# Loop substitutions in a nanobody against bleomycin resistance protein

The target is a bacterial bleomycin resistance protein: MEDISFRPAIPILRIFDEHKAREFYVDFLGFRIEWEHRYGDNFPLYMQVARGNCILHLSEHHGDCCPGSAVRIEVSHIRLLHAEMRGKKYKYAKPGLDQDDHEVTVTDPFGNRIIFYEQVSS

The starting nanobody, numbered sequentially rather than by an antibody scheme, is: EVQLVESGGGLVQAGDSLRLSCTASGRTSRAYIMAWFRQAPGKEREFVSVIDWIESSTDYADSVRGRFSISADSAKNTVYLQMNSLKPEDTAVYYCAVPLGPSVPRSNLGGANVHWGQGTQVTVSS

Modelled complex:
Amino acid sequence: MEDISFRPAIPILRIFDEHKAREFYVDFLGFRIEWEHRYGDNFPLYMQVARGNCILHLSEHHGDCCPGSAVRIEVSHIRLLHAEMRGKKYKYAKPGLDQDDHEVTVTDPFGNRIIFYEQVSS
Amino acid sequence: EVQLVESGGGLVQAGDSLRLSCTASGRTSRAYIMAWFRQAPGKEREFVSVIDWIESSTDYADSVRGRFSISADSAKNTVYLQMNSLKPEDTAVYYCAVPLGPSVPRSNLGGANVHWGQGTQVTVSS
């Protein structure tokens, strides 16, 4: 008997500049570009980036998504991620842990908020 | 439902010009990306040209660059393919296409995640 099975969602985030997107998502956040495409040389970029099992799509296309979106991403070892971020020299974000050491929020150059959190044991 | 209607095909002589039209209706996430493909008898569909009329970007296959020109009338949801200096090897059924979603790359515009028109025949006699 077949059942419908969902897999993790792939958020599509609005970007406006390839260089700034690579600087933030690849150099700062440690994502790896898995593929990219344009319909031609002067066409908007669309790319898939991943780190571990987390996949994001980044789009310069006007109609794909709204700017200023937010995503929540569960991570393990959030203190290590926070330390990794602080060890990098990305000058537009100095992330801090929240008071309970559960979340780190960063904002990309385009206004998208990436909220990293670790599941808390009650 | 998305519907694409091509028109403007016909029989012409080598060196002549033709203008094809493709009008889109219905809903698609990327109606502003429209492409032309063509398929000669016994051959696979091949890319001809693509336009993004929001960013005003165009591109062409090398075999037609300089001879064909793509344009759009966004108020009519219509894309045009102006074909100049036609050659017998341009003989084909010409299809317009729109991607069904944002993750459809150009290499897949000839594939399953694309909505196709019914096609219009262009025949160029020598």
């Amino acid at each position: 008997m077949e059942d419908i099975s969902f897999r993790p969602a792939i958020p599509i985030l609005r970007i406006f500049d390839e260089h700034k997107a690579r600087e933030f998502y690849v150099d700062f956040l440690g994502f790896r570009i898995e593929w990219e495409h344009r319909y031609g040389d002067n066409f908007p970029l669309y790319m898939q980036v991943a780190r571990g099992n987390c996949i994001l799509h980044l789009s310069e296309h006007h109609g794909d998504c709204c700017p200023g979106s937010a995503v929540r991403i569960e991570v393990s070892h959030i203190r290590l991620l926070h330390a990794e971020m602080r060890g990098k020299k990305y000058k537009y974000a100095k992330p801090g842990l929240d008071q309970d050491d559960h979340e780190v929020t960063v904002t990309d150059p385009f206004g998208n908020r990436i909220i990293f959190y670790e599941q808390v044991s009650s | 439902e998305v519907q694409l209607v091509e028109s403007g095909g016909g029989l012409v002589q080598a060196g002549d010009s033709l203008r094809l039209s493709c009008t889109a209706s219905g809903r698609t996430s990327r109606a502003y990306i429209m492409a032309w493909f063509r398929q000669a008898p016994g051959k696979e569909r091949e890319f001809v040209s693509v336009i993004d009329w929001i960013e005003s970007s165009t591109d062409y296959a090398d075999s037609v660059r300089g001879r064909f020109s793509i344009s759009a009338d966004s108020a009519k949801n219509t894309v045009y393919l102006q074909m100049n200096s036609l050659k017998p090897e341009d003989t084909a059924v010409y299809y317009c296409a729109v991607p069904l979603g944002p993750s459809v790359p150009r290499s897949n515009l000839g594939g399953a995640n694309v909505h196709w028109g019914q096609g219009t025949q262009v025949t160029v006699s020598s």

All structures and outcomes below are model predictions, and none has been tested by experiment.

(1) T58->M + P99->D alters CDR2 and CDR3 of the starting nanobody, which serves as the first template and has no reliable placement on the target. Predicted binding shows a loss relative to the template. The variant cannot be placed reliably either, so no contacts explain the effect of the longer hydrophobic side chain or the added charge.

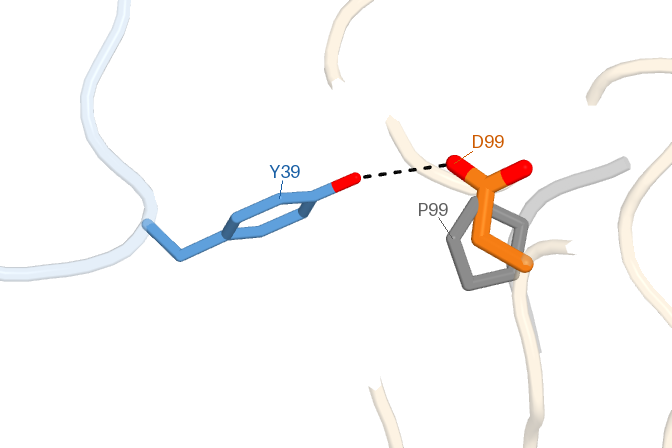
P99->D is shown beside target Y39, with the old side chain gray, the new one orange and target residues blue, as in all close-ups. Throughout, dashed lines are the polar contacts of just the one model drawn; the text follows the consensus of the predictions, so the two can differ.

(2) I33->Y + S57->D + V104->L changes a residue in each CDR, none with an assignable partner. The modelled complex binds less tightly than the template. Extra bulk in CDR1 and CDR3 and an acid in CDR2 leave the binding mode undefined.

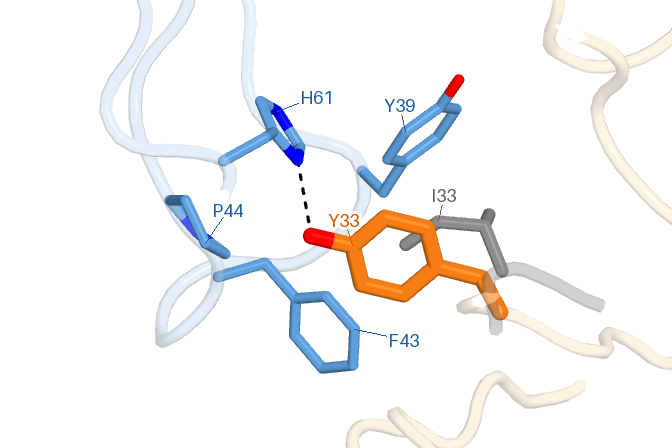
I33->Y is shown with target Y39, F43, P44 and H61.

(3) E55->D + R106->P shortens a CDR2 acid and replaces a CDR3 arginine with proline. Against the target, this variant is predicted to perform worse than the template. Proline restricts the backbone and removes a positive charge, but without a dependable complex the cause remains open.

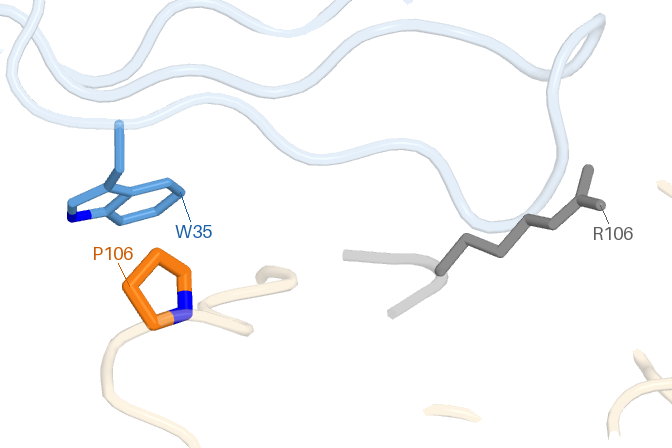
R106->P is shown near target W35, with the old binder laid onto the new pose.

(4) Y32->Q + R106->N puts neutral amides in place of a CDR1 aromatic ring and the same arginine. When binding is computed, the result is a loss relative to the template. The nanobody's position stays uncertain, and the substitutions' effects cannot be separated.

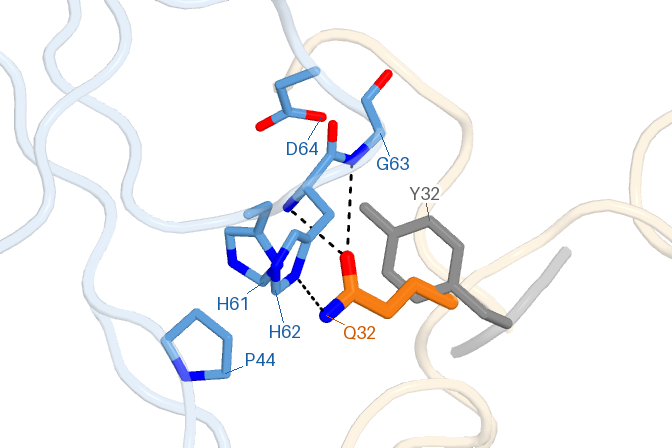
Y32->Q is shown with target P44, H61, H62, G63 and D64.

(5) S103->E + P105->Y introduces an acid and an aromatic ring into CDR3. The complex is expected to bind about as tightly as the template. Neither larger side chain gains a contact that can be trusted, and the template is unchanged.

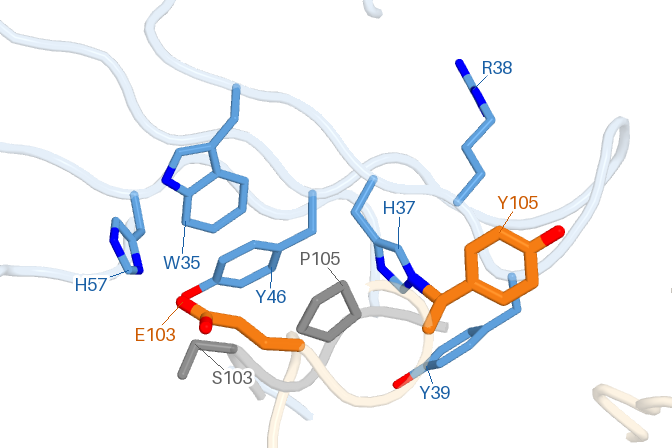
S103->E and P105->Y are shown with target W35, H37, R38, Y39, Y46 and H57.

(6) R30->L + P105->Q removes a positive charge from CDR1 and a proline from CDR3. The variant performs worse than the template in the model. No clear binding arrangement emerges to account for the decline.

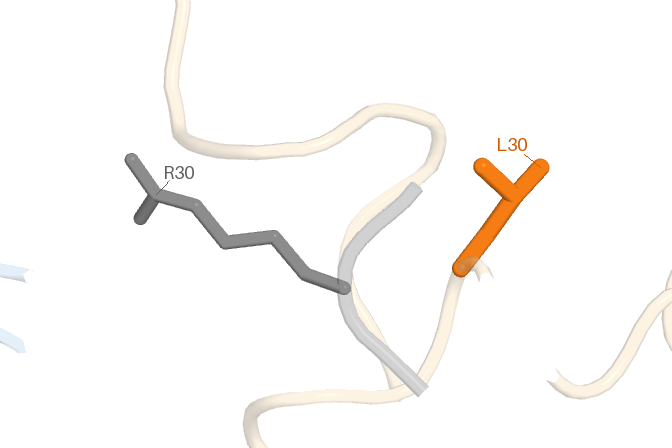
R30->L is shown with the old binder laid onto the new pose and no target residue near enough to draw.

(7) E55->W + T58->I makes two polar CDR2 positions hydrophobic, where neither original residue has a defined partner. Predicted binding shows a gain over the template. The nanobody now settles into a defined pose, with its W55 lying against target F43, P44 and E60 and its I58 only grazing F43. The broad indole probably suits the nonpolar patch formed by the target's phenylalanine and proline, although this variant does not isolate its effect. Both substitutions enter the template.

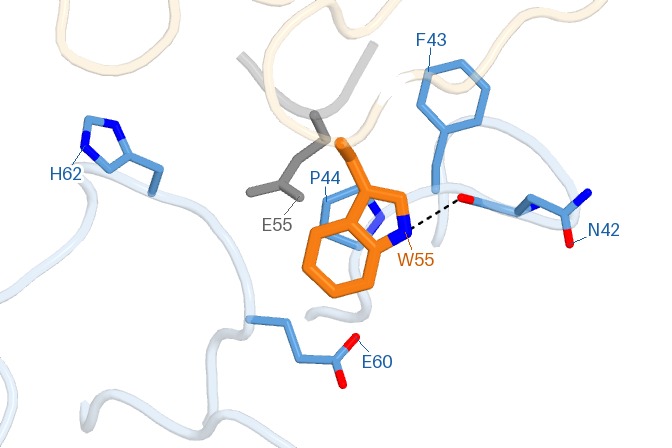
E55->W is shown with target N42, F43, P44, E60 and H62.

(8) R30->H + I33->L + P105->Y replaces three interface residues. Binder R30 hydrogen-bonds to target Y39, rests against H61 and forms a salt bridge with D64, while binder I33 and P105 meet target Y39 and W35, respectively. The modelled complex binds less tightly than the template, and its pose becomes uncertain. Histidine, shorter than arginine and mostly neutral, is unlikely to preserve the salt bridge, but the other substitutions may also contribute.

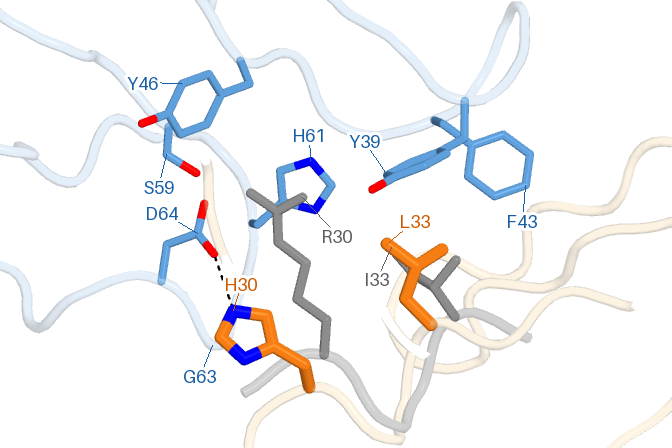
R30->H and I33->L are shown with target Y39, F43, Y46, S59, H61, G63 and D64.

(9) S29->F + P105->Y replaces a CDR1 serine that skims target H62, G63 and D64, and the proline resting on target W35. This variant is predicted to perform worse than the template. Binder F29 lies against target D64, while binder Y105 leaves target W35 and only brushes H37. Binder W55, S57 and P99 also lose their packing against target E60, N42 and Y39, respectively. The larger rings may shift the nanobody, and phenylalanine offers an aspartate no polar partner.

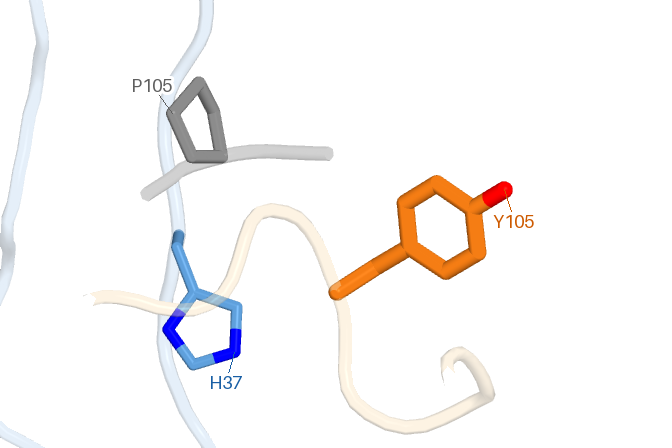
P105->Y is shown near target H37, with the old binder laid onto the new pose.

(10) W55->D + I58->T replaces the tryptophan covering target F43, P44 and E60, and the isoleucine at the edge of F43. Computed binding shows a large loss relative to the template. The nanobody can no longer be placed with confidence. A small, charged aspartate is probably a poor cover for this largely nonpolar patch, which fits the undefined poses of earlier designs with an acid at binder position 55.

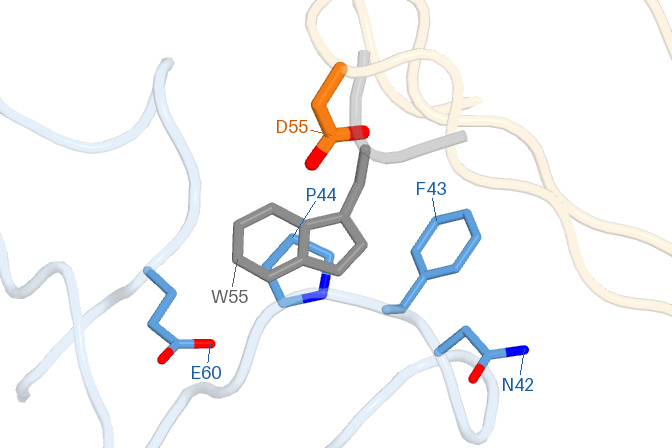
W55->D is shown with target N42, F43, P44 and E60.

(11) I54->F + S57->L + S103->T alters CDR2 and CDR3. Binder I54 contacts target H62, binder S57 lies against target N42 and F43 and hydrogen-bonds to the N42 backbone, and binder S103 grazes target Y39 and Y46. The complex is expected to bind about as tightly as the template, which is retained. The new F54 keeps target H62, L57 keeps only target F43, and T103 has no persistent partner. Binder W55 loses target E60, but binder I33 reaches target F43, and hydrogen bonds form from binder Y32 to target H61 and from binder D59 to the target D41 backbone. These gains and losses plausibly cancel.

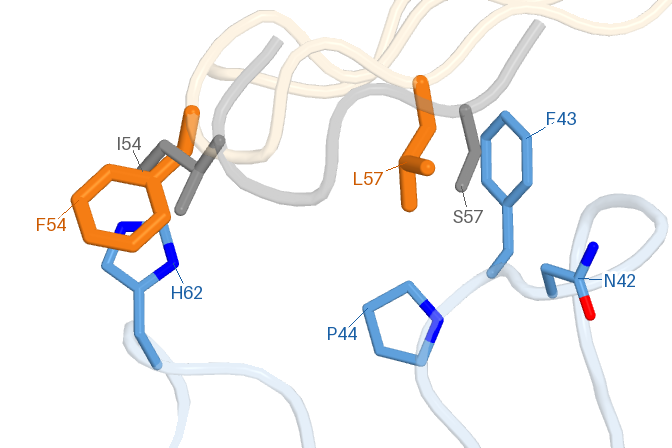
S57->L and I54->F are shown with target N42, F43, P44 and H62.

(12) I54->F + I58->T + A112->Y changes the isoleucine on target H62, the isoleucine grazing target F43, and a CDR3 alanine without a stable contact. The variant performs better than the template in the model. Binder F54 stays on target H62, T58 still grazes target F43, and Y112 has no stable partner. Elsewhere, binder I33 gains target F43 and H61, binder D52 gains target P44, and binder P99 loses target Y39. The benefit may come from closer seating of CDR1 and CDR2, but no single substitution can be credited. Tolerance of T58 here suggests that W55->D drove the loss in variant 10. All three substitutions are carried forward.

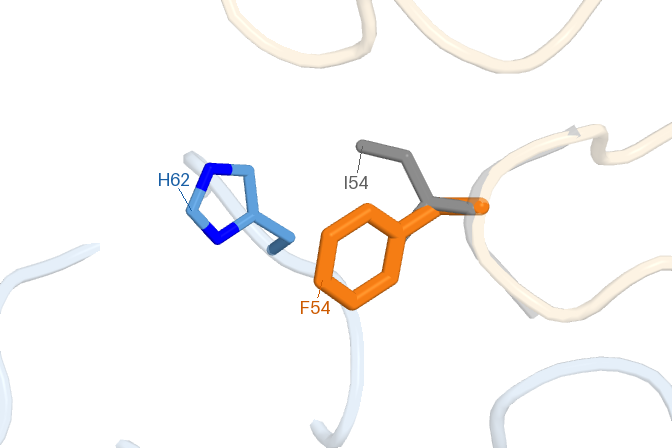
I54->F is shown with target H62.

(13) R30->H + W55->K replaces the arginine engaging target Y39, H61 and D64, and the tryptophan spanning target N42, F43, P44 and E60. Predicted binding shows a large loss relative to the template, and no dependable pose remains. Lysine could in principle pair with target E60, but it lacks the indole's flat surface. Losing that surface together with the arginine's salt bridge is a likely cause, with the share of each unknown.

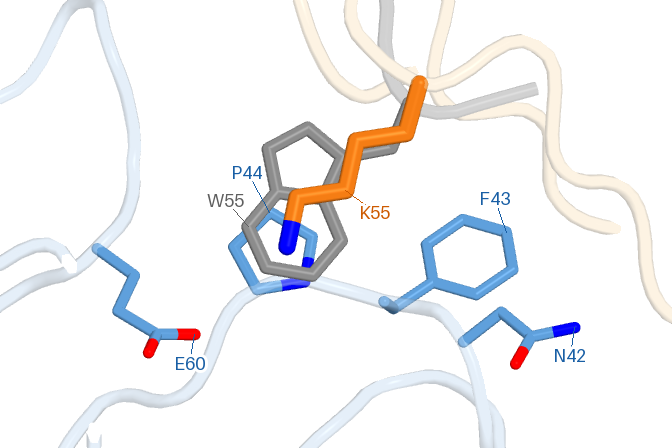
W55->K is shown with target N42, F43, P44 and E60.

(14) Y32->K + V50->T replaces a CDR1 tyrosine lying against target H62 and a CDR2 valine touching target Y39 and F43. The modelled complex binds far less tightly than the template, and its geometry is unresolved. Both substitutions put more polar groups beside target rings. Threonine nearly matches valine in shape, but burying its hydroxyl may be costly, as may exchanging the tyrosine ring for a flexible, charged chain.

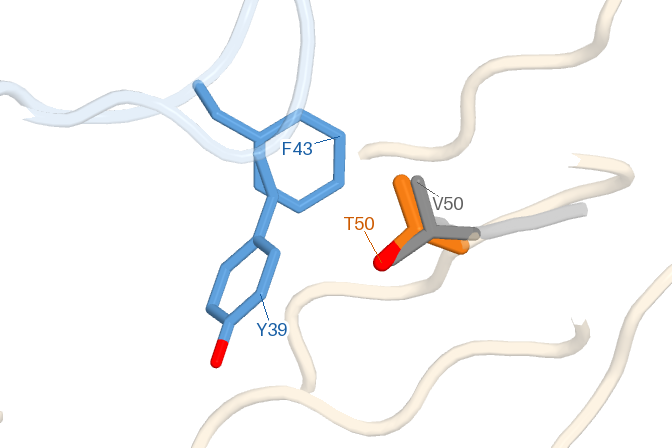
V50->T is shown with target Y39 and F43.

(15) V104->P + N113->F changes a CDR3 valine resting on target W35 and an asparagine in the same loop with no lasting contact. This variant is predicted to perform better than the template. Binder P104 only brushes target W35, but binder F113 now lies against target Y39. Binder P99 regains that tyrosine, and binder Y32 adds packing and a hydrogen bond to target H61. The phenylalanine may help enclose the tyrosine ring while the proline stiffens the loop, though their effects are not separated. Both substitutions enter the template.

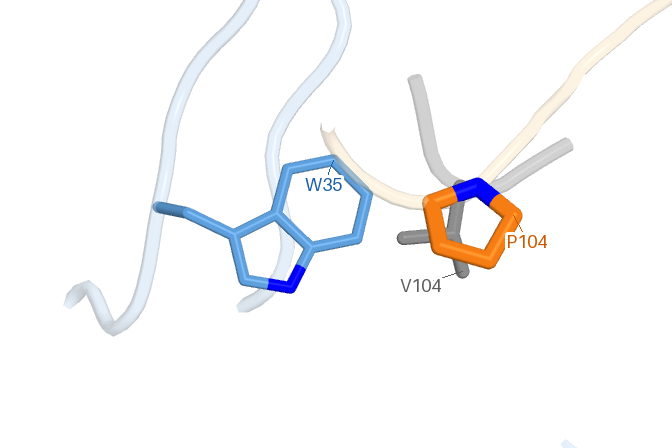
V104->P is shown with target W35.

(16) Y32->A + D59->P + P105->A replaces the tyrosine engaging target H61 and H62, a CDR2 aspartate skimming target Y39, G40, D41 and F43, and the proline on target W35. Computed binding shows a large loss relative to the template, and the nanobody has no reliable placement. The alanines remove packing surface and a hydrogen-bonding group, and the new proline may distort the backbone, so any of the three could contribute.

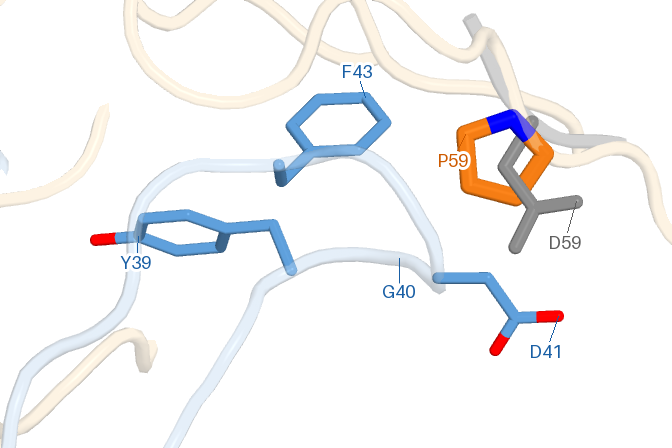
D59->P is shown with target Y39, G40, D41 and F43, with the variant laid onto the template's pose.

The best design overall is variant 15, which differs from the start by I54->F + E55->W + V104->P + A112->Y + N113->F. It is predicted to bind far better than the starting nanobody, and its interface is modelled with moderate confidence.

Its sequence is: EVQLVESGGGLVQAGDSLRLSCTASGRTSRAYIMAWFRQAPGKEREFVSVIDWFWSSTDYADSVRGRFSISADSAKNTVYLQMNSLKPEDTAVYYCAVPLGPSPPRSNLGGYFVHWGQGTQVTVSS

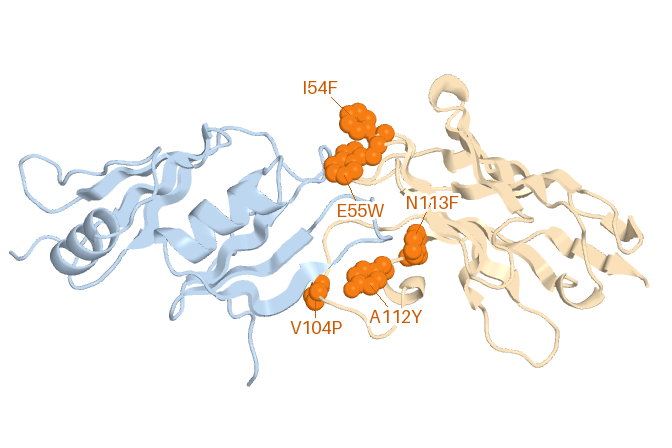
The final complex is shown with the target pale blue, the binder pale orange and the side chains that differ from the start as orange spheres.

The predictions favor a binder that covers the target's exposed rings with aromatic and nonpolar side chains. The clearest preference is tryptophan at binder position 55, over target N42, F43, P44 and E60. Binder I33, V50 and D52 add packing around target F43. Target Y39 is surrounded by binder I33, P99, L109, Y112 and F113, with Y112 also reaching target H37 in the final complex. Binder F54 meets target H62, binder P102 meets target Y46 and D64, and the compact P105 of the binder rests on target W35.

A few polar contacts complete the favored interface. A long, positively charged arginine at binder position 30 pairs with target D64 and hydrogen-bonds to target Y39, and a tyrosine at position 32 hydrogen-bonds to target H61. The bond from binder S57 to the target N42 backbone appears more replaceable.

The predictions argue against charged residues at binder position 55, removal of R30 or the Y32 ring, a polar residue at position 50, and replacement of P105. Because every variant combines substitutions, each of these single-position preferences remains an inference.